Q: The target is a SUKH-4 family immunity protein from Micrococcaceae, possibly one domain of it: MNDDQIAEGLAPLVPIGLEDIPLDGNWLEPPFNNDESGRAVIFNDGDFQFVAVNRSTGAVYCVCEDDESLMASSLAQLVDIATVWGAIDRDSVGPEDDDADFAKVAIDFEQRLKKIDPAAARPNEFWSLYAEELSNSS

The starting design is an 83-residue minibinder: SFNSEGFDPSDIKEVKLLIFRVARFIKAIERFGLTEKNRERVDRAKEFARELAKGNGDNEKVVRKIFEAMEELFQAILADILQ

Here is the predicted structure of the unmutated complex.
């Protein structure tokens, strides 16, 4: 995948959908720099974390030093996951949801995640870890 | 509050969860507007999380540093909110 294909794949999330992804930092614009493996860096948070797209497979990874987790098997699946997460987050934390159940939100999100991208729903991958942290937040 | 009781630094799942906990907490507090001192605490916590993610050091020591940094940050933010 070249930079134009990557930018086209991310276009449905620009600009509002990218802010729903639970990362604090900067979503980058083309041309994308490569990491040491030749993956396109599309996000960074200083030297703490970055997000990289494998140009051969289209898979998206969140990377911190030697630790990495799959965010999505493709840009299209990332768009679908982020869209689902954004919709759930806005619905669950609105003023009218005083009794929001974060464990139930996490279970519902994980079920949708498995349907979109079974590989990204495996234990210890990005969204699965985030959902587990949410279910533990009370 | 953040403390290290029951945390197993040899469990890769708990290590990954701690890294996400740092990132999640920082994202949650950014909306309150951080003082420069609290920004430094954020940067320190992120640096220790990077050390943990390298996996080539004394994980028990690094984990203690992360919990200490996160607790300091939490108490500082709480003090600011209660003012």
């Amino acid at each position: 995948m070249n930079d134009d294909q990557i930018a086209e794949g991310l276009a449905p999330l620009v600009p509002i959908g990218l802010e729903d992804i639970p990362l604090d930092g900067n979503w980058l614009e083309p041309p994308f720099n490569n990491d040491e493996s030749g993956r396109a860096v599309i996000f960074n948070d200083g030297d703490f974390q970055f997000v990289a797209v494998n140009r051969s497979t289209g898979a998206v990874y969140c990377v911190c030093e030697d630790d990495e987790s799959l965010m999505a098997s493709s840009l299209a699946q990332l768009v679908d996951i982020a869209t689902v997460w954004g919709a759930i987050d806005r619905d669950s934390v609105g003023p009218e949801d005083d009794d929001a159940d974060f464990a139930k939100v996490a279970i519902d999100f994980e079920q949708r995640l498995k349907k979109i991208d079974p590989a990204a729903a495996r234990p210890n991958e990005f969204w699965s870890l985030y959902a587990e942290e949410l279910s533990n937040s009370s | 509050s953040f403390n290290s009781e029951g945390f197993d630094p040899s469990d890769i799942k708990e290590v990954k969860l701690l890294i996400f906990r740092v990132a999640r907490f920082i994202k949650a507090i950014e909306r309150f507007g951080l003082t420069e001192k609290n920004r430094e605490r954020v940067d320190r916590a992120k640096e220790f999380a990077r050390e943990l993610a390298k996996g080539n050091g004394d994980n028990e020591k690094v984990v203690r540093k992360i919990f200490e940094a996160m607790e300091e940050l939490f108490q500082a933010i709480l003090a600011d909110i209660l003012q």

How does it sit?

A: Two binder helices meet an acidic surface. Helix 1 lies along the target's Leu129 to Glu133, while helix 2 faces its Asp47, Phe48 and Glu65. All structures and outcomes here are a model's predictions, plausible but untested by experiment.

Q: The binder's Leu17 rests against target Leu129 and Glu132. What is the predicted binding consequence of Leu17→Ile?

A: Decline. The variant has no reliable pose, so contacts cannot explain it, though isoleucine's branch near the backbone may fit poorly. The starting design remains the template.

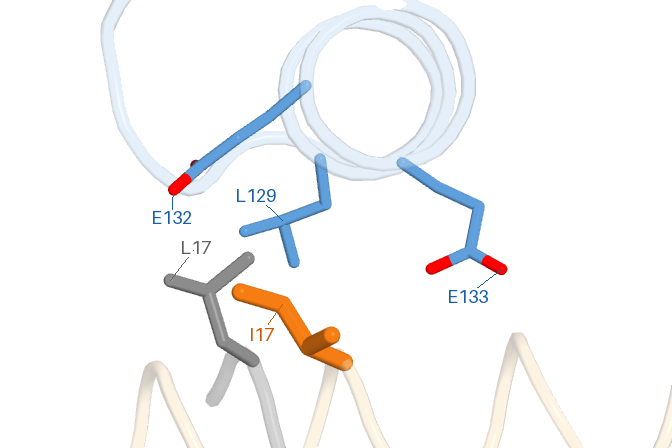
Leu17→Ile near target Leu129, Glu132 and Glu133, with the old side chain gray, the new orange and target residues blue. These views use one predicted model apiece and draw its polar contacts as dashes; the description keeps to bonds found in a majority of the models.

Q: Phe20 touches target Phe126 and Leu129, and Lys54 touches target Glu65. Will the target be bound less tightly after Phe20→Ala with Lys54→Ala?

A: No, about equally tightly in the model. Ala20 meets target Tyr130, and Ala54 still reaches Glu65. New contacts elsewhere may compensate for the smaller side chains. The template stays.

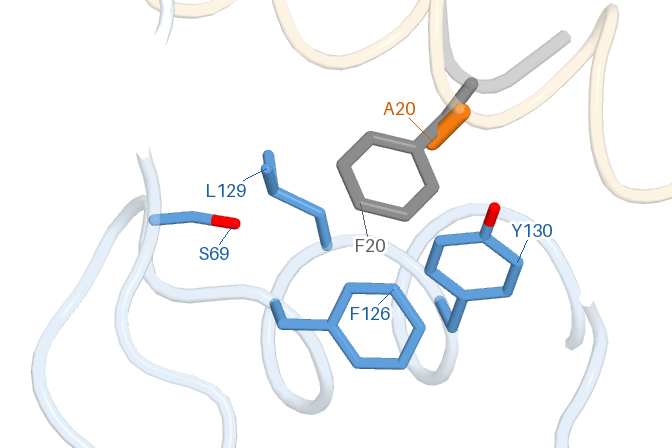
Phe20→Ala near target Phe126, Leu129 and Tyr130.

Q: Lys16 forms a salt bridge with target Asp67 and a hydrogen bond to the target's Glu68 backbone. Arg24 touches target Tyr130 and Glu133. Is binding lost with Lys16→Phe and Arg24→Leu?

A: Yes, predicted binding declines sharply, and no clear pose emerges. Removing two positive charges beside acidic residues is a likely cause. Neither is kept.

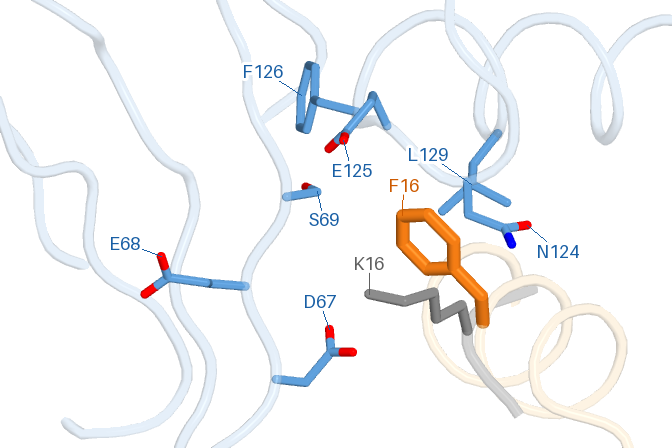
Lys16→Phe overlaid on the template's pose, near target Asp67, Glu68 and Asn124.

Q: Ala53 sits against target Cys64 and Glu65. Does Ala53→Arg, together with Arg24→Met beside target Tyr130 and Glu133, tend to improve or spoil binding?

A: It is predicted to spoil it badly, leaving the pose uncertain. Arginine may crowd position 53, or the charge at 24 may be missed. Both are dropped.

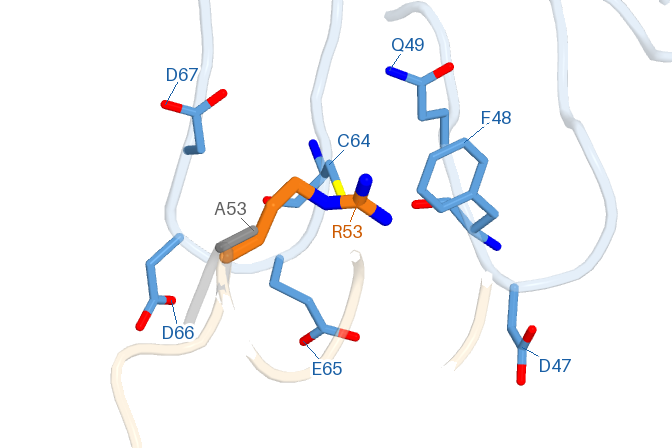
Ala53→Arg overlaid on the template's pose, near target Cys64 and Glu65.

Q: What is expected from Lys54→His alone, next to target Glu65?

A: Decline. It is large, with no dependable pose. Charge loss is an incomplete explanation, since alanine was tolerated here alongside Phe20→Ala; the ring may fit awkwardly. Lys54 stays.

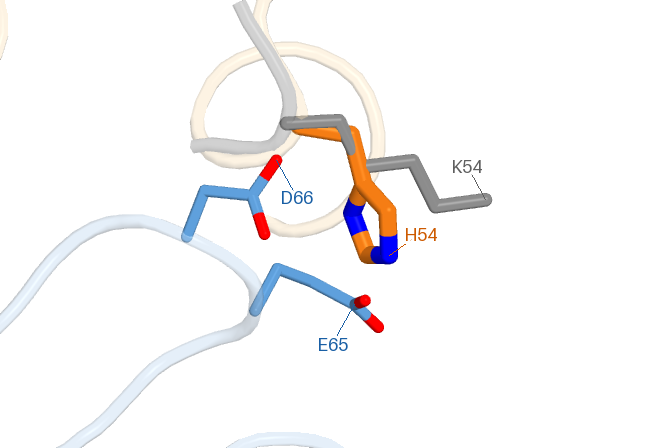
Lys54→His overlaid on the template's pose, near target Glu65 and Asp66.

Q: Lys16 pairs with target Asp67, and both it and Leu17 touch target Leu129. Is the target held less tightly after Lys16→Asn with Leu17→Ser?

A: Yes, far less tightly by prediction, and the pose is unresolved. These short polar residues probably sacrifice both the salt bridge and hydrophobic packing. The template is unchanged.

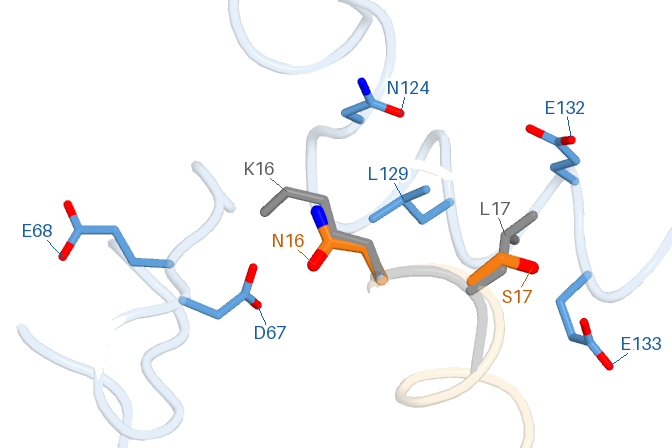
Lys16→Asn and Leu17→Ser overlaid on the template's pose, near target Asp67, Leu129 and Glu132.

Q: Arg21 forms a salt bridge with target Glu133, and Ala53 adjoins target Cys64 and Glu65. Is binding lost with Arg21→Lys and Ala53→Leu?

A: Yes, computed binding declines. Lys21 touches Glu133 without the salt bridge, Leu53 retains only Cys64, and the binder's Lys16 loses its backbone hydrogen bond. Either substitution could be responsible, and neither is kept.

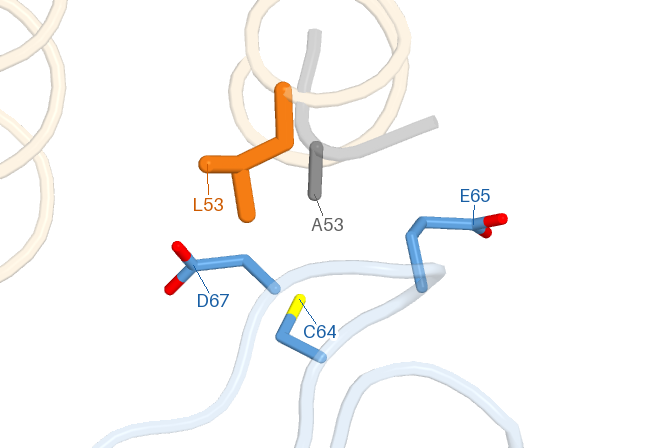
Ala53→Leu near target Cys64, Glu65 and Asp67.

Q: Leu17 and Arg24 lie on the target's Leu129 to Glu133 stretch, Lys27 on its Pro22 to Asp24 loop, and Glu30 near that like-charged Asp24. Do Leu17→Glu, Arg24→Gln, Lys27→Met and Glu30→Met improve or spoil binding?

A: They are expected to spoil it. The pose shifts: both methionines meet the loop and Gln24 hydrogen-bonds to the target's Leu129 backbone, but Glu17 finds no stable partner. Target Glu132 may repel it. The set is discarded.

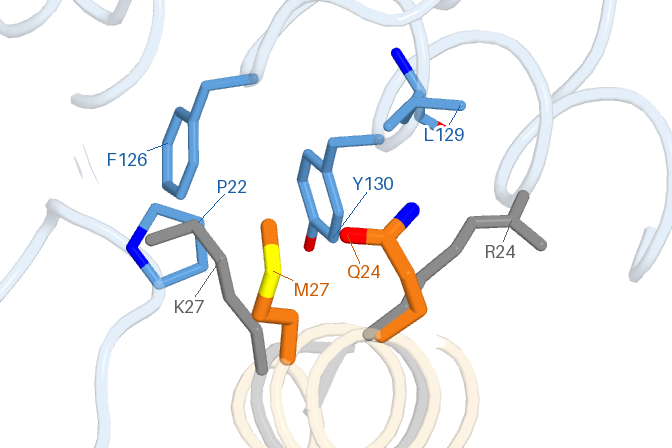
Lys27→Met and Arg24→Gln near target Pro22, Phe126, Leu129 and Tyr130, with the old binder overlaid on the new pose.

Q: Arg50 forms salt bridges with target Asp47 and Glu65, while Lys54 only touches Glu65. What verdict describes the predicted effect of Arg50→Lys with Lys54→Arg?

A: Improvement. Lys50 keeps both bridges, though it loses a hydrogen bond to Asp47's backbone, and Arg54 adds a bridge to Glu65. That extra pairing may explain the gain, but neither substitution is isolated. This becomes the template.

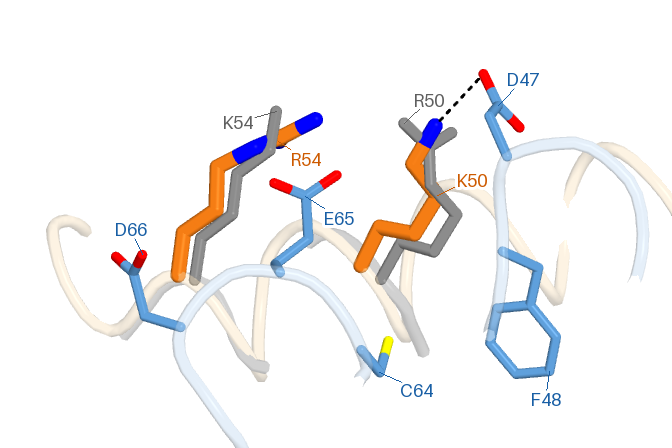
Arg50→Lys and Lys54→Arg near target Asp47, Phe48 and Glu65.

Q: Phe20 now rests on target Phe126 and Tyr130. Will binding be looser after Phe20→Leu?

A: No, the model has it tighter. Leu20 nestles against target Leu129, Tyr130 and Glu133, suggesting that it fits this helix surface better than a rigid ring does. It joins the template.

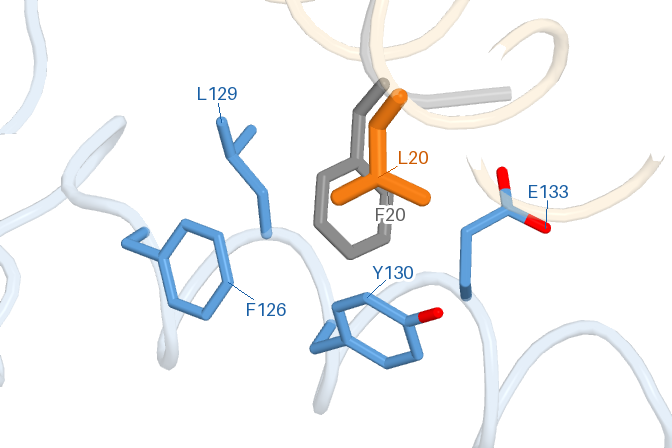
Phe20→Leu near target Phe126, Leu129, Tyr130 and Glu133.

Q: Ile12 grazes target Asn124, and Asn56, in a binder loop, has no lasting target contact. Is binding lost with Ile12→Glu and Asn56→Asp?

A: No, it is predicted to be preserved. Glu12 still only brushes Asn124 and Asp56 stays clear, so both seem peripheral. The template stands.

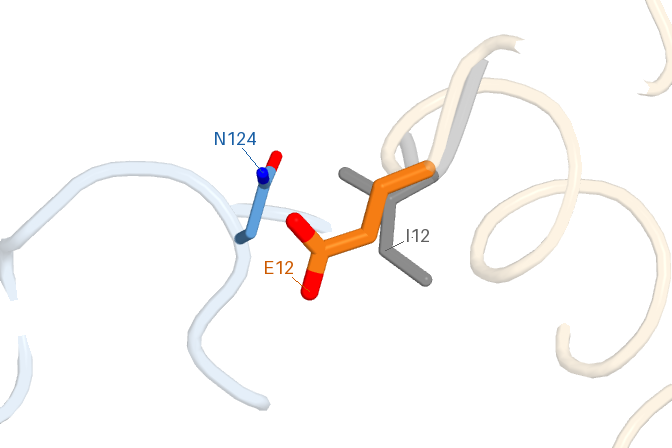
Ile12→Glu near target Asn124.

Q: Lys16 and Arg21 pair with target Asp67 and Glu133, Leu20 lies on the target helix, and Asn56 is free. Do Lys16→Arg, Leu20→Phe, Arg21→Gln and Asn56→His help or harm binding?

A: They harm it greatly in the model. Arg16 keeps the salt bridge but loses the hydrogen bond to target Glu68, Gln21 trades its bridge for a hydrogen bond, and His56 makes no steady contact. Restoring Phe20 probably contributes too. None is retained.

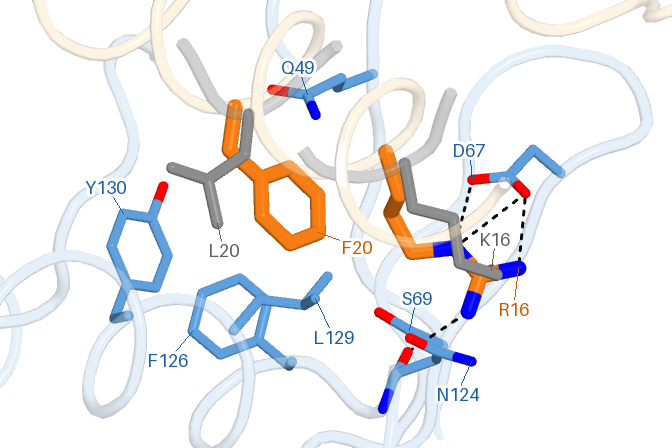
Lys16→Arg and Leu20→Phe near target Asp67, Asn124, Phe126 and Leu129.

Q: Lys13 touches target Asn124 and pairs with target Glu132, Ile12 skims Asn124, and Gly55 and Asn56 lack stable contacts. What is predicted for Ile12→Glu, Lys13→Arg, Gly55→Lys and Asn56→Asp?

A: Improvement. Arg13 keeps the salt bridge, hydrogen-bonds to target Asn124 and Ser128, and touches target Leu129. Lys55 just reaches target Asp66 and Asp67. The other two were neutral as a pair, so Arg13 is the likeliest contributor, though Lys55 may help. All four enter the template.

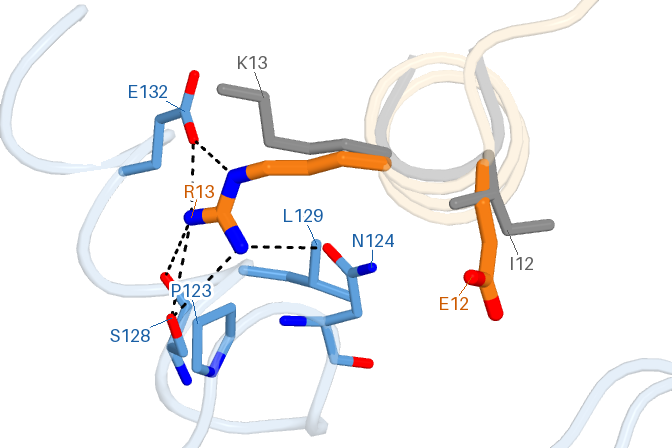
Lys13→Arg and Ile12→Glu near target Asn124, Ser128 and Glu132.

Q: Ala23 sits against target Phe48, and Arg24 now pairs with target Glu133. Is the target bound less tightly after Ala23→Met with Arg24→Ile?

A: Yes, much less tightly, as modelled. Met23 reaches target Gln49 as well, Ile24 retains only target Tyr130, and the pose shifts. Added bulk and the lost salt bridge may both matter. The pair is rejected.

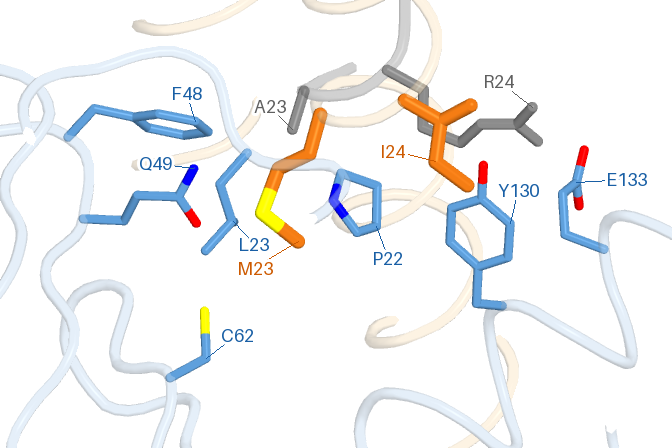
Arg24→Ile and Ala23→Met near target Phe48, Gln49, Tyr130 and Glu133.

Q: Arg13 links target Asn124, Ser128 and Glu132. Is binding lost with Arg13→Val?

A: Yes, predicted binding declines. Valine makes only glancing contacts and cannot supply the hydrogen bonds or salt bridge, which suggests they matter. Arg13 stays.

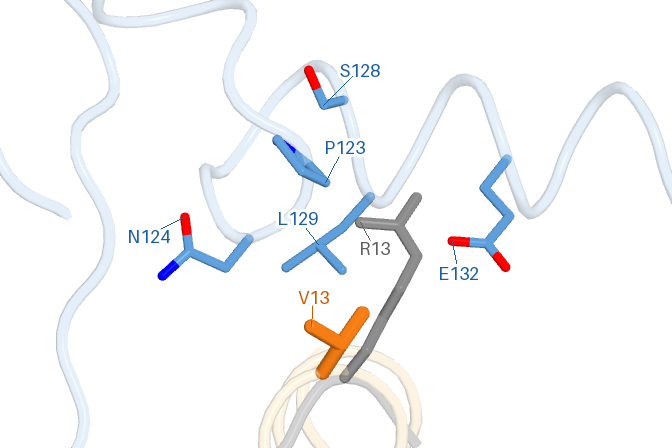
Arg13→Val near target Asn124, Ser128, Leu129 and Glu132.

Q: Lys27 hydrogen-bonds to the target's Leu23 backbone and touches its Asp24. Does Lys27→Phe tend to improve or spoil binding?

A: It is expected to spoil it. The ring lies along target Pro22, Leu23 and Asp24, but that packing apparently cannot replace the hydrogen bond and positive charge. Lys27 is retained.

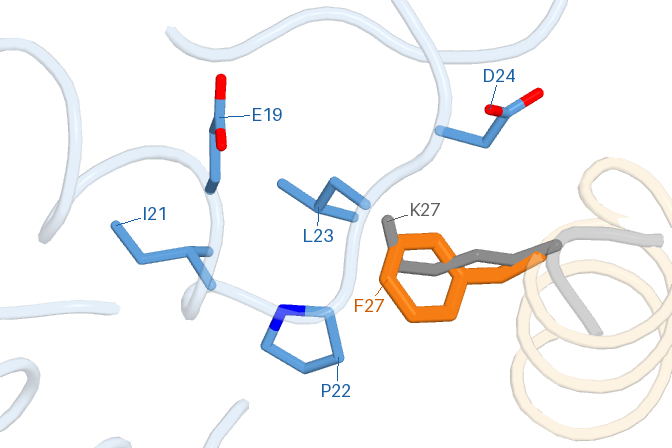
Lys27→Phe near target Pro22, Leu23 and Asp24.

Q: Arg13, Arg21 and Arg54 pair with target Glu132, Glu133 and Glu65, respectively, and Leu20 lies on the target helix. What verdict gives the predicted effect of Arg13→Lys, Leu20→Phe, Arg21→Gln and Arg54→Lys?

A: Decline. Lys13 keeps its salt bridge but loses the hydrogen bonds, Gln21 and Lys54 form no bridges, and Phe20 moves toward target Phe126. These changes probably add up. The template is kept.

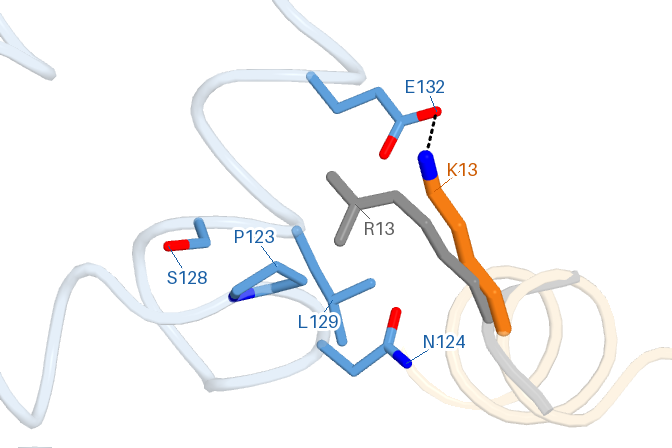
Arg13→Lys near target Asn124, Ser128 and Glu132.

Q: Which design is best overall?

A: The one carrying Ile12→Glu, Lys13→Arg, Phe20→Leu, Arg50→Lys, Lys54→Arg, Gly55→Lys and Asn56→Asp. It has a confidently modelled interface and is predicted to bind far better than the start.

Its sequence: SFNSEGFDPSDEREVKLLILRVARFIKAIERFGLTEKNRERVDRAKEFAKELARKDGDNEKVVRKIFEAMEELFQAILADILQ

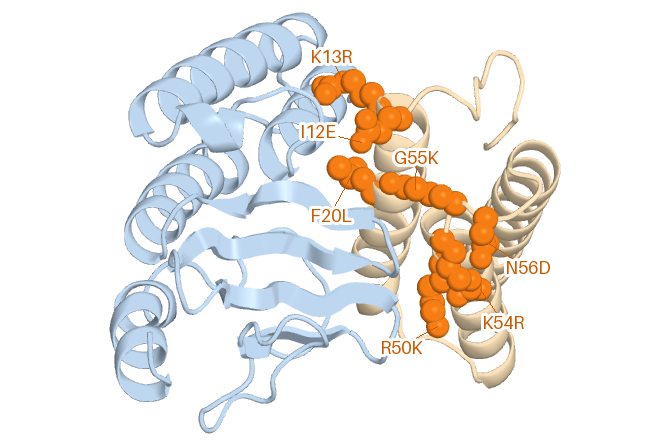
The final complex, with the target pale blue, the binder pale orange and side chains that differ from the start as orange spheres.

Q: What does this target want from a binder?

A: The predictions favor positive side chains around a compact hydrophobic center. On binder helix 1, Arg13 serves target Asn124, Ser128 and Glu132, Lys16 pairs with target Asp67, Arg21 and Arg24 share target Glu133, and Lys27 holds the target's Leu23 backbone. Leu17 and Leu20 cover target Leu129. On helix 2, Lys46, Lys50 and Arg54 meet the target's Asp45, Asp47 and Glu65.

The predictions disfavor isoleucine at binder position 17, valine at 13, phenylalanine at 27 and histidine at 54, and prefer leucine to phenylalanine at 20. Enlarging Ala23 or Ala53, or replacing Lys16, Arg21 or Arg24, also looks best avoided, though that evidence comes only from combined substitutions.